The target is the bacterial UPF0235 protein A2Z48_08370.

Target sequence: MLHVEMGTVTVRVVPRAGRTVVEAGPNGIQVRVRAAPEGGRATEEARRAIASTLGVAPSAVRLVRGATARIKVFAIDGLTADDLRVRLGGT

Starting minibinder: ENEEEYFGGGGDSEEGRVGMEIFRVLQFLINSSKDADAVMKGMEKLKEILKNKKVSKEMLEIILEPLKNIPEELSRAMREFVEEKLKELQ

The two are predicted to dock like this:
Amino acid sequence: MLHVEMGTVTVRVVPRAGRTVVEAGPNGIQVRVRAAPEGGRATEEARRAIASTLGVAPSAVRLVRGATARIKVFAIDGLTADDLRVRLGGT
Amino acid sequence: ENEEEYFGGGGDSEEGRVGMEIFRVLQFLINSSKDADAVMKGMEKLKEILKNKKVSKEMLEIILEPLKNIPEELSRAMREFVEEKLKELQ
Repeated sequence: MLHVEMGTVTVRVVPRAGRTVVEAGPNGIQVRVRAAPEGGRATEEARRAIASTLGVAPSAVRLVRGATARIKVFAIDGLTADDLRVRLGGT
Repeated sequence: ENEEEYFGGGGDSEEGRVGMEIFRVLQFLINSSKDADAVMKGMEKLKEILKNKKVSKEMLEIILEPLKNIPEELSRAMREFVEEKLKELQ
């Protein structure tokens, strides 16, 4: 049976920002969102921003860990860890 | 009501500073996963943080996820250490 390695990305979410942007830098990936950190809104906005940046459907991006934390882990269906490294690091 | 997300500790708090430090070490480990010496140095830094600072159950669970992408022989000790700390929070 062929096993498939699912890609994950670990990001830091910054809520109440002036704009929504995914920033890749030497210290990792930061996702600025306009939403407040309540009602799941900051997480949802981050999820959609990650999907948009990676060029995948929002449904392909799922929160795995960090529901109440600034540091969150998202799984990306259909992309390997190497695919994520290329798409986020090569831009 | 408790389905509301909130980011405990805020960005400038001690919890926020520790979280940022952990985040940086995790990114270093992920980016250096092919270099055993670098990985070992990052693991020592992570262990130092976890021994000297209070870290939430949720943060410990977050730490375990990227460790899955590091070769077992390099990550086993840290995974076991974190799992032991999780048991202590029972």

Every structure and every effect on binding here comes from a computer prediction, not a measurement.

## Round 1

We begin with three binder mutations: glutamate in place of Gly19, aspartate in place of Met20 and arginine in place of Ser33. In the first helix, Gly19 grazes target Ile71 and Met20 rests on target Arg12. Ser33, in a loop, has no steady partner.

The set is predicted to be helpful and becomes our baseline, the design we build on. Glu19 forms a salt bridge with target Arg70, and Asp20 with both Arg12 and Arg70. Arg33 pairs with target Glu5, though near the like charge of Arg85, and binder Gly16 gains a backbone hydrogen bond to Arg70. Matching acids to arginines plausibly contributes.

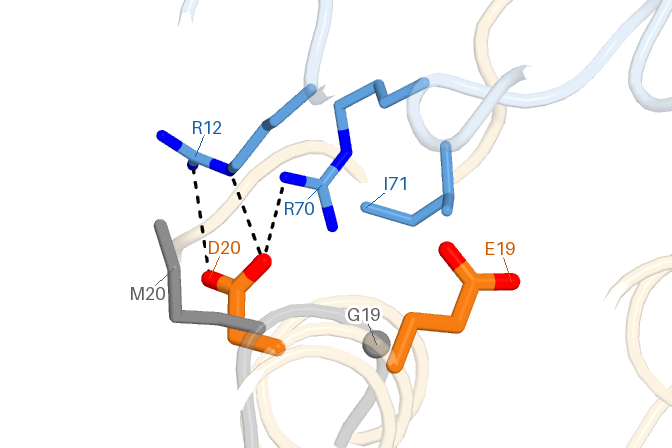
Aspartate in place of Met20 and glutamate in place of Gly19, with old side chains gray, new ones orange, and target Arg12, Arg70 and Ile71 blue. These views use one predicted model apiece and draw its polar contacts as dashes; some don't hold up in repeat predictions, and the text doesn't count them.

## Round 2

Next come aspartate in place of Phe23, histidine in place of Gln27 and glutamate in place of Ile62. Phe23 lies across target Thr10, Val11, Arg12, Gly28 and Ile71, and Gln27 meets Gly28. From the third helix, Ile62 covers target Arg65, Gly66 and Ile71.

This is computed to be strongly unfavorable. No reliable bound arrangement emerges, perhaps because charges now occupy two hydrophobic packing sites.

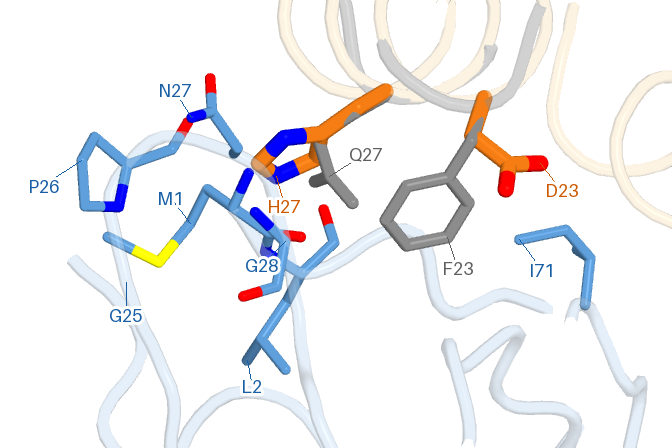
Histidine in place of Gln27 and aspartate in place of Phe23, overlaid on the earlier pose near target Asn27, Gly28 and Ile71.

## Round 3

Now take leucine in place of Phe7, serine in place of Glu58 and leucine in place of Ile62. Phe7 reaches from a loop into a target pocket that includes Val13, Pro15, Pro37 and Ala42. Glu58, near Ile62 in the third helix, hydrogen-bonds to the backbone of target Ala67 and Thr68 and to the Thr68 side chain.

The trio is predicted to be very harmful. The binder cannot be placed with confidence, so lost pocket filling and hydrogen bonding are only suspected causes.

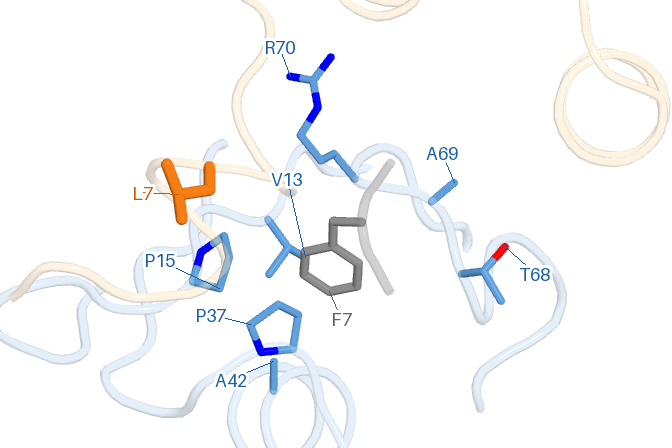
Leucine in place of Phe7, overlaid on the earlier pose among target Val13, Pro15, Pro37 and Ala42.

## Round 4

Here we have tryptophan in place of Glu1, histidine in place of Asn2 and tyrosine in place of Phe23. Only Phe23 has steady contacts, on the target patch around Val11.

The result is computed to be unfavorable. Tyr23 hydrogen-bonds to the backbone of target Thr10 and Ile29 but leaves Arg12. The binder shifts, and its Glu5 loses contacts with target Gly40 and Thr43. Accommodating the hydroxyl may disturb the fit elsewhere.

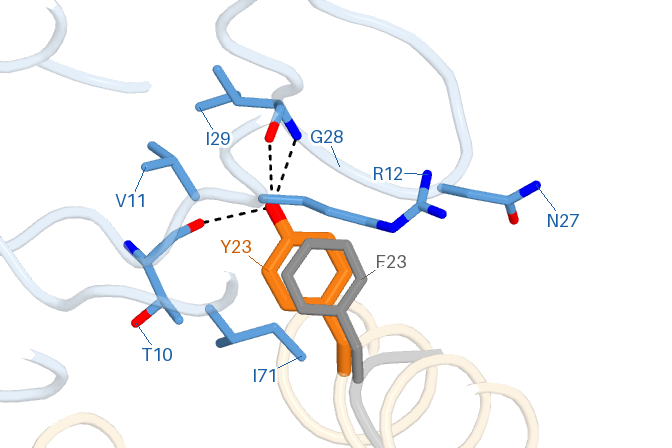
Tyrosine in place of Phe23, beside target Thr10, Val11, Arg12 and Ile29.

## Round 5

This round puts arginine in place of Phe7, tyrosine in place of Asp20 and valine in place of Asn69. Phe7 fills its pocket, Asp20 pairs with target arginines, and Asn69 skims the target near Thr8.

Together they are predicted to be harmful. Arg7 makes a backbone hydrogen bond with target Thr68 but gives up the pocket, while Tyr20 rests on Arg12 without a salt bridge. Either loss could matter.

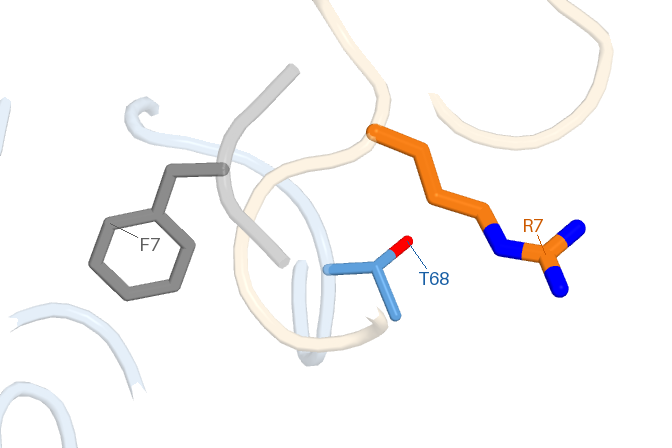
Arginine in place of Phe7 near target Thr68, with the old binder overlaid on the new pose.

## Round 6

Consider tyrosine in place of Glu4, arginine in place of Tyr6 and phenylalanine in place of Glu58. The first two only brush the target, while Glu58 grips its Thr68 loop.

The computed effect is highly unfavorable, with no dependable pose. One possible cause is that a phenyl ring cannot accept glutamate's hydrogen bonds.

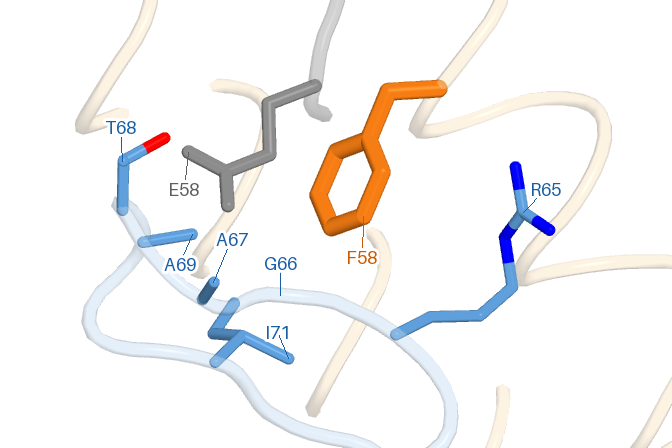
Phenylalanine in place of Glu58, beside target Gly66, Ala67 and Thr68.

## Round 7

In the third helix, we try proline in place of Glu58 and lysine in place of Glu61. Glu58 holds the same loop, and Glu61 grazes target Arg65.

This pair is predicted to be very harmful. Lys61 still just grazes Arg65, but Pro58 makes no steady contact, and binder Phe7 slips off target Ala42. Releasing the loop is the likelier cause.

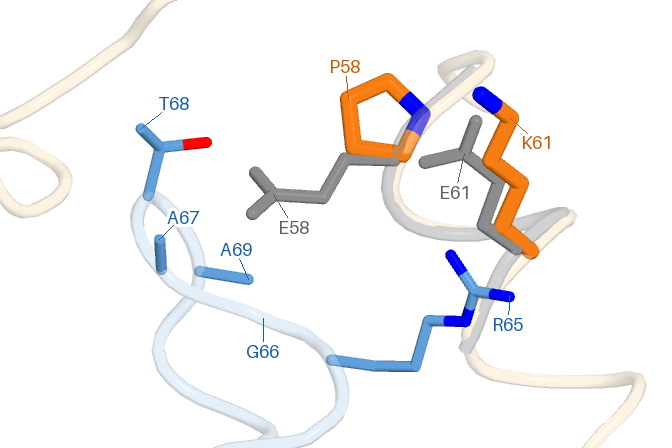
Proline in place of Glu58 and lysine in place of Glu61, alongside target Arg65 through Ala69.

## Round 8

Now we put asparagine in place of Gln27, which leans on target Gly28, and isoleucine in place of Leu86, a fourth-helix residue with no lasting target contact.

The change is computed to be favorable, and both mutations join the baseline. Binder Asn27 keeps Gly28, packs against the target's own Asn27 and hydrogen-bonds to its backbone. The shorter amide may fit this turn better.

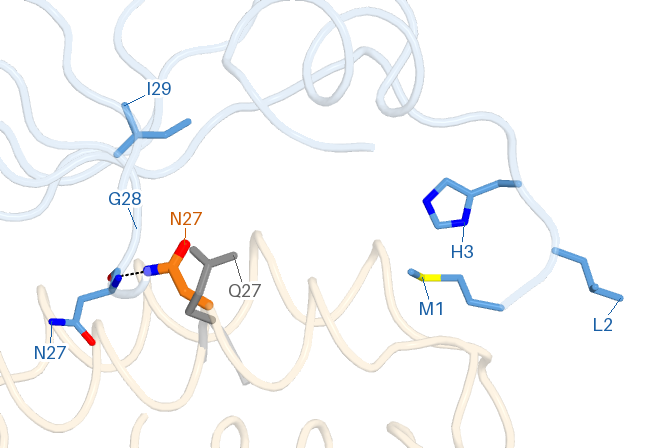
Asparagine in place of Gln27, facing target Asn27, Gly28 and Ile29.

## Round 9

Next is leucine in place of both Met59 and Glu65. Met59 touches target Ile71. Glu65 lies against target Val64, Arg65 and Val73, forming a salt bridge with the arginine.

These are predicted to be severely harmful. Leu59 hardly reaches Ile71, and Leu65 keeps the packing without the salt bridge. The losses apparently outweigh a new backbone hydrogen bond from binder Gly9 to target Arg70.

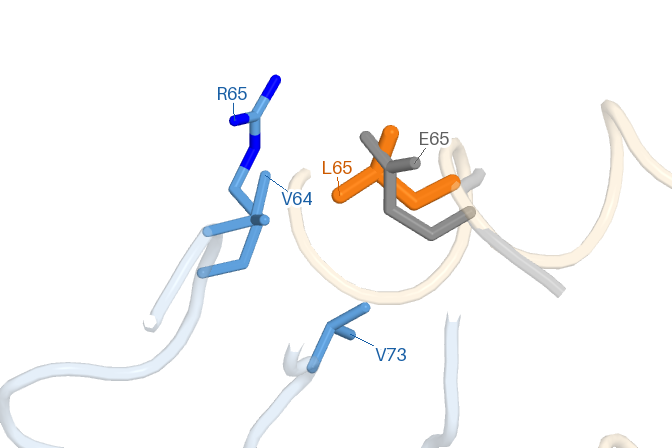
Leucine in place of Glu65, against target Val64, Arg65 and Val73.

## Round 10

We turn to glycine in place of Tyr6 and isoleucine in place of Asn69. Tyr6 lightly touches target Pro37, Thr68 and Ala69, and Asn69 skims Thr8 and Ala81.

The pair is computed to be unfavorable. Both new residues also make only glancing contacts, which leaves the outcome unexplained.

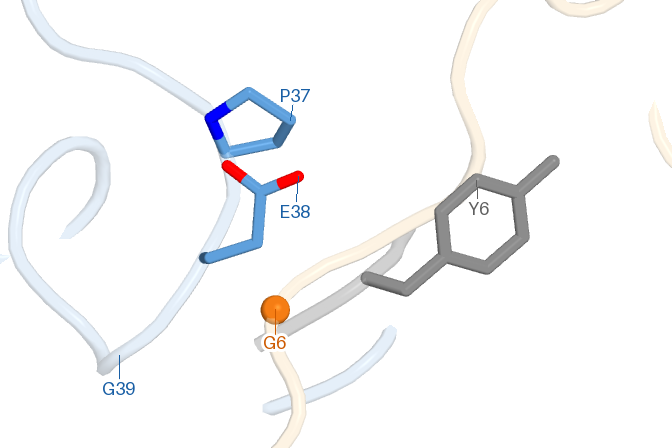
Glycine in place of Tyr6, near target Pro37, Glu38 and Gly39.

## Round 11

Here come tyrosine in place of Phe7, proline in place of Glu19 and aspartate in place of Glu58. Phe7 and Glu58 hold their pocket and loop, while Glu19 in this baseline merely brushes target Ile71.

The predicted effect is very harmful, and no trustworthy pose remains. A hydroxyl in the pocket, a proline in a helix or a shortened acid could each be responsible.

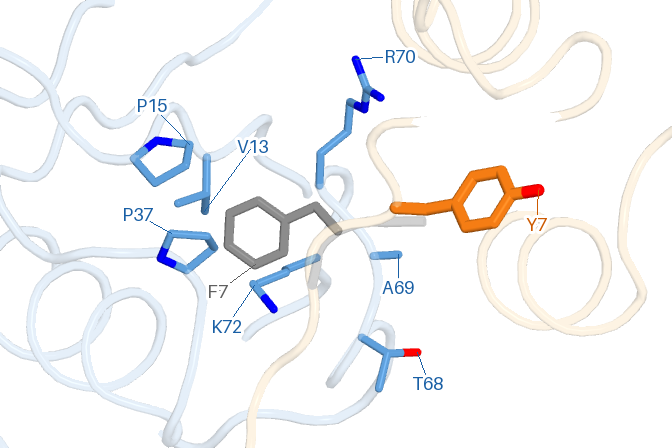
Tyrosine in place of Phe7, among target Val13, Pro15, Pro37 and Lys72.

## Round 12

Now try serine in place of Asn27 and leucine in place of Glu58. Both old residues hydrogen-bond to the target's backbone, at its Asn27 turn and Thr68 loop respectively.

This is computed to be strongly unfavorable. Ser27 scarcely meets the turn, and Leu58 only packs against target Ala69. Losing hydrogen bonds at both sites is the probable cost.

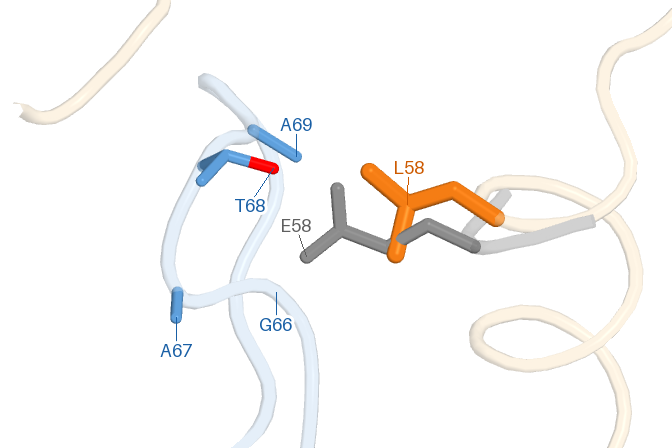
Leucine in place of Glu58, beside target Gly66 through Ala69.

## Round 13

This time we have isoleucine in place of Met40, a second-helix residue without steady target contact, and arginine in place of Glu58 at the Thr68 loop.

The combination is predicted to be harmful. Arg58 hydrogen-bonds to target Thr68 and touches Ala69, but loses Gly66 and the Ala67 backbone bond. An acid probably suits this loop's backbone NH groups better.

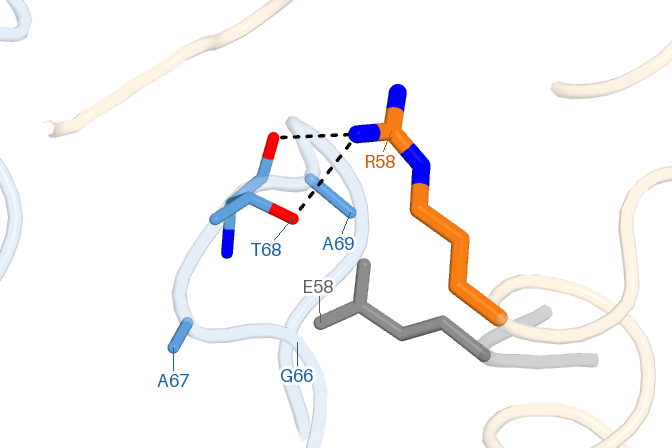
Arginine in place of Glu58, beside target Gly66 through Ala69.

## Round 14

Next, tyrosine goes in place of Asn2, Glu5 and Asn69. Asn2 has no steady partner and Asn69 only faint ones. Binder Glu5 nestles against target Pro37, Glu38 and Gly40, hydrogen-bonding to Ala42 and Thr43 at the start of a helix.

The outcome is computed to be unfavorable. The binder shifts and Tyr5 disengages, although Tyr69 gains hydrogen bonds to target Met6 and Thr8. Those gains seemingly cannot replace an acid capping the helix's exposed NH groups.

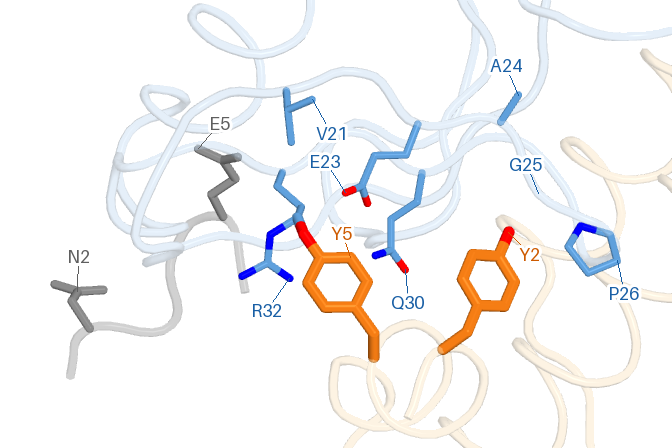
Tyrosine in place of Glu5 and Asn2 near target Glu23, Pro26 and Arg32, with the old binder overlaid on the new pose.

## Round 15

Take alanine in place of Glu4, serine in place of Gly11 and alanine in place of Pro66. All touch the target lightly: Glu4 at Gly39 and Thr68, Gly11 at Arg70, and Pro66 at Thr10.

The set is predicted to be helpful and enters the baseline. The new contacts remain faint, and binder Glu65 even loses its salt bridge, so contacts do not explain the gain. Removing a proline might steady the third helix.

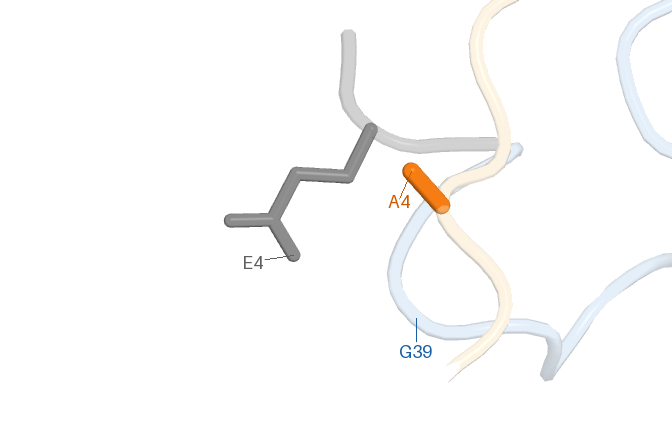
Alanine in place of Glu4, near target Gly39.

## Round 16

Now come aspartate in place of Glu3, phenylalanine in place of Tyr6 and aspartate in place of Glu58. Glu3 has no steady partner, Tyr6 skims target Pro37 and Thr68, and Glu58 holds the Thr68 loop.

The computed result is unfavorable. Phe6 settles on target Val13, Pro15 and Arg70, while binder Phe7 loses Val13, Ala69 and Lys72. Asp58 hardly reaches Thr68. The rings may compete, and aspartate looks too short.

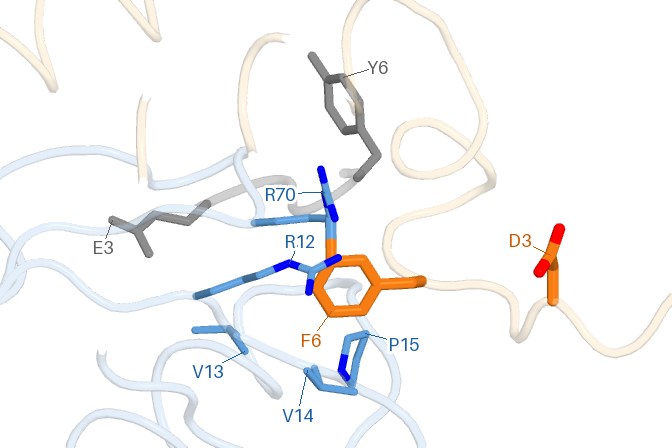
Phenylalanine in place of Tyr6 and aspartate in place of Glu3, with target Val13, Pro15 and Arg70 and the old binder overlaid on the new pose.

## Round 17

Consider phenylalanine in place of Glu19, tyrosine in place of Lys34 and tryptophan in place of Met59. Glu19 brushes target Ile71, Met59 packs against it, and the loop residue Lys34 has no steady contact.

These are predicted to be very harmful. Trp59 still meets Ile71, while the other new rings only graze the target. The binder shifts, its Glu1 gaining contacts around target Pro37 as Phe7 loses Val13, Pro37 and Thr68. Added bulk may push the interface out of alignment.

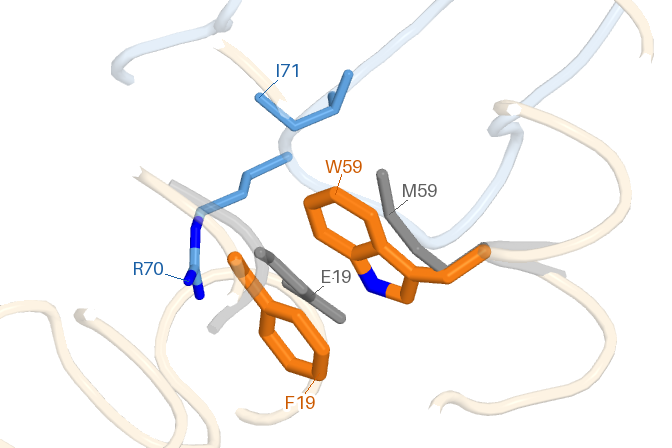
Tryptophan in place of Met59 and phenylalanine in place of Glu19, beside target Arg70 and Ile71.

## What the predictions favor

The best design carries the mutations of rounds 1, 8 and 15, and its confidently modelled interface is computed to be far more favorable than the starting one.

Final sequence: ENEAEYFGGGSDSEEGRVEDEIFRVLNFLINSRKDADAVMKGMEKLKEILKNKKVSKEMLEIILEALKNIPEELSRAMREFVEEKIKELQ

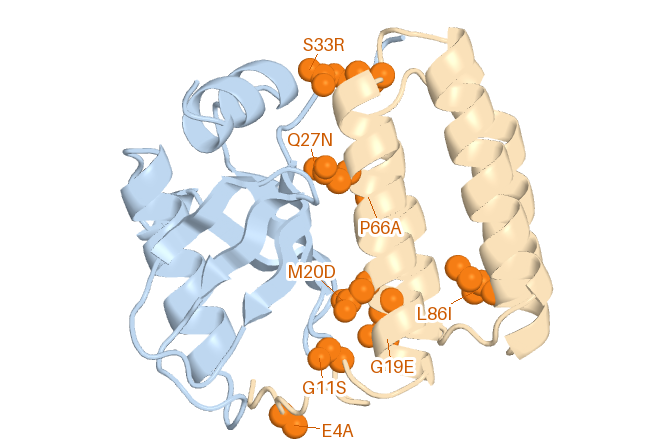
The whole final complex, with the target pale blue, the binder pale orange and side chains that differ from the start as orange spheres.

Because mutations always come in groups, the lessons for single positions are inferences. The predictions favor glutamate at binder positions 5 and 58, long enough to hydrogen-bond to the target's backbone around Thr43 and Thr68. They favor phenylalanine at 7, in the pocket by target Val13 and Pro37, and at 23, on the strand around Val11. Binder Met59 and Ile62 add hydrophobic cover over target Ile71.

Around that core, the preferred design has aspartate at 20 against target Arg12, asparagine at 27 on the turn at target Pro26 to Gly28, and arginine at 33, now paired with target Asp82. Binder Glu65 packs around target Val73 without needing its salt bridge, and Asn69 hydrogen-bonds to target Thr8.

The predictions argue against replacing either anchoring glutamate, adding charge or a hydroxyl at either phenylalanine, or swapping Met59 for a branched or bulkier residue. New contacts are not expected to pay when they loosen these anchors.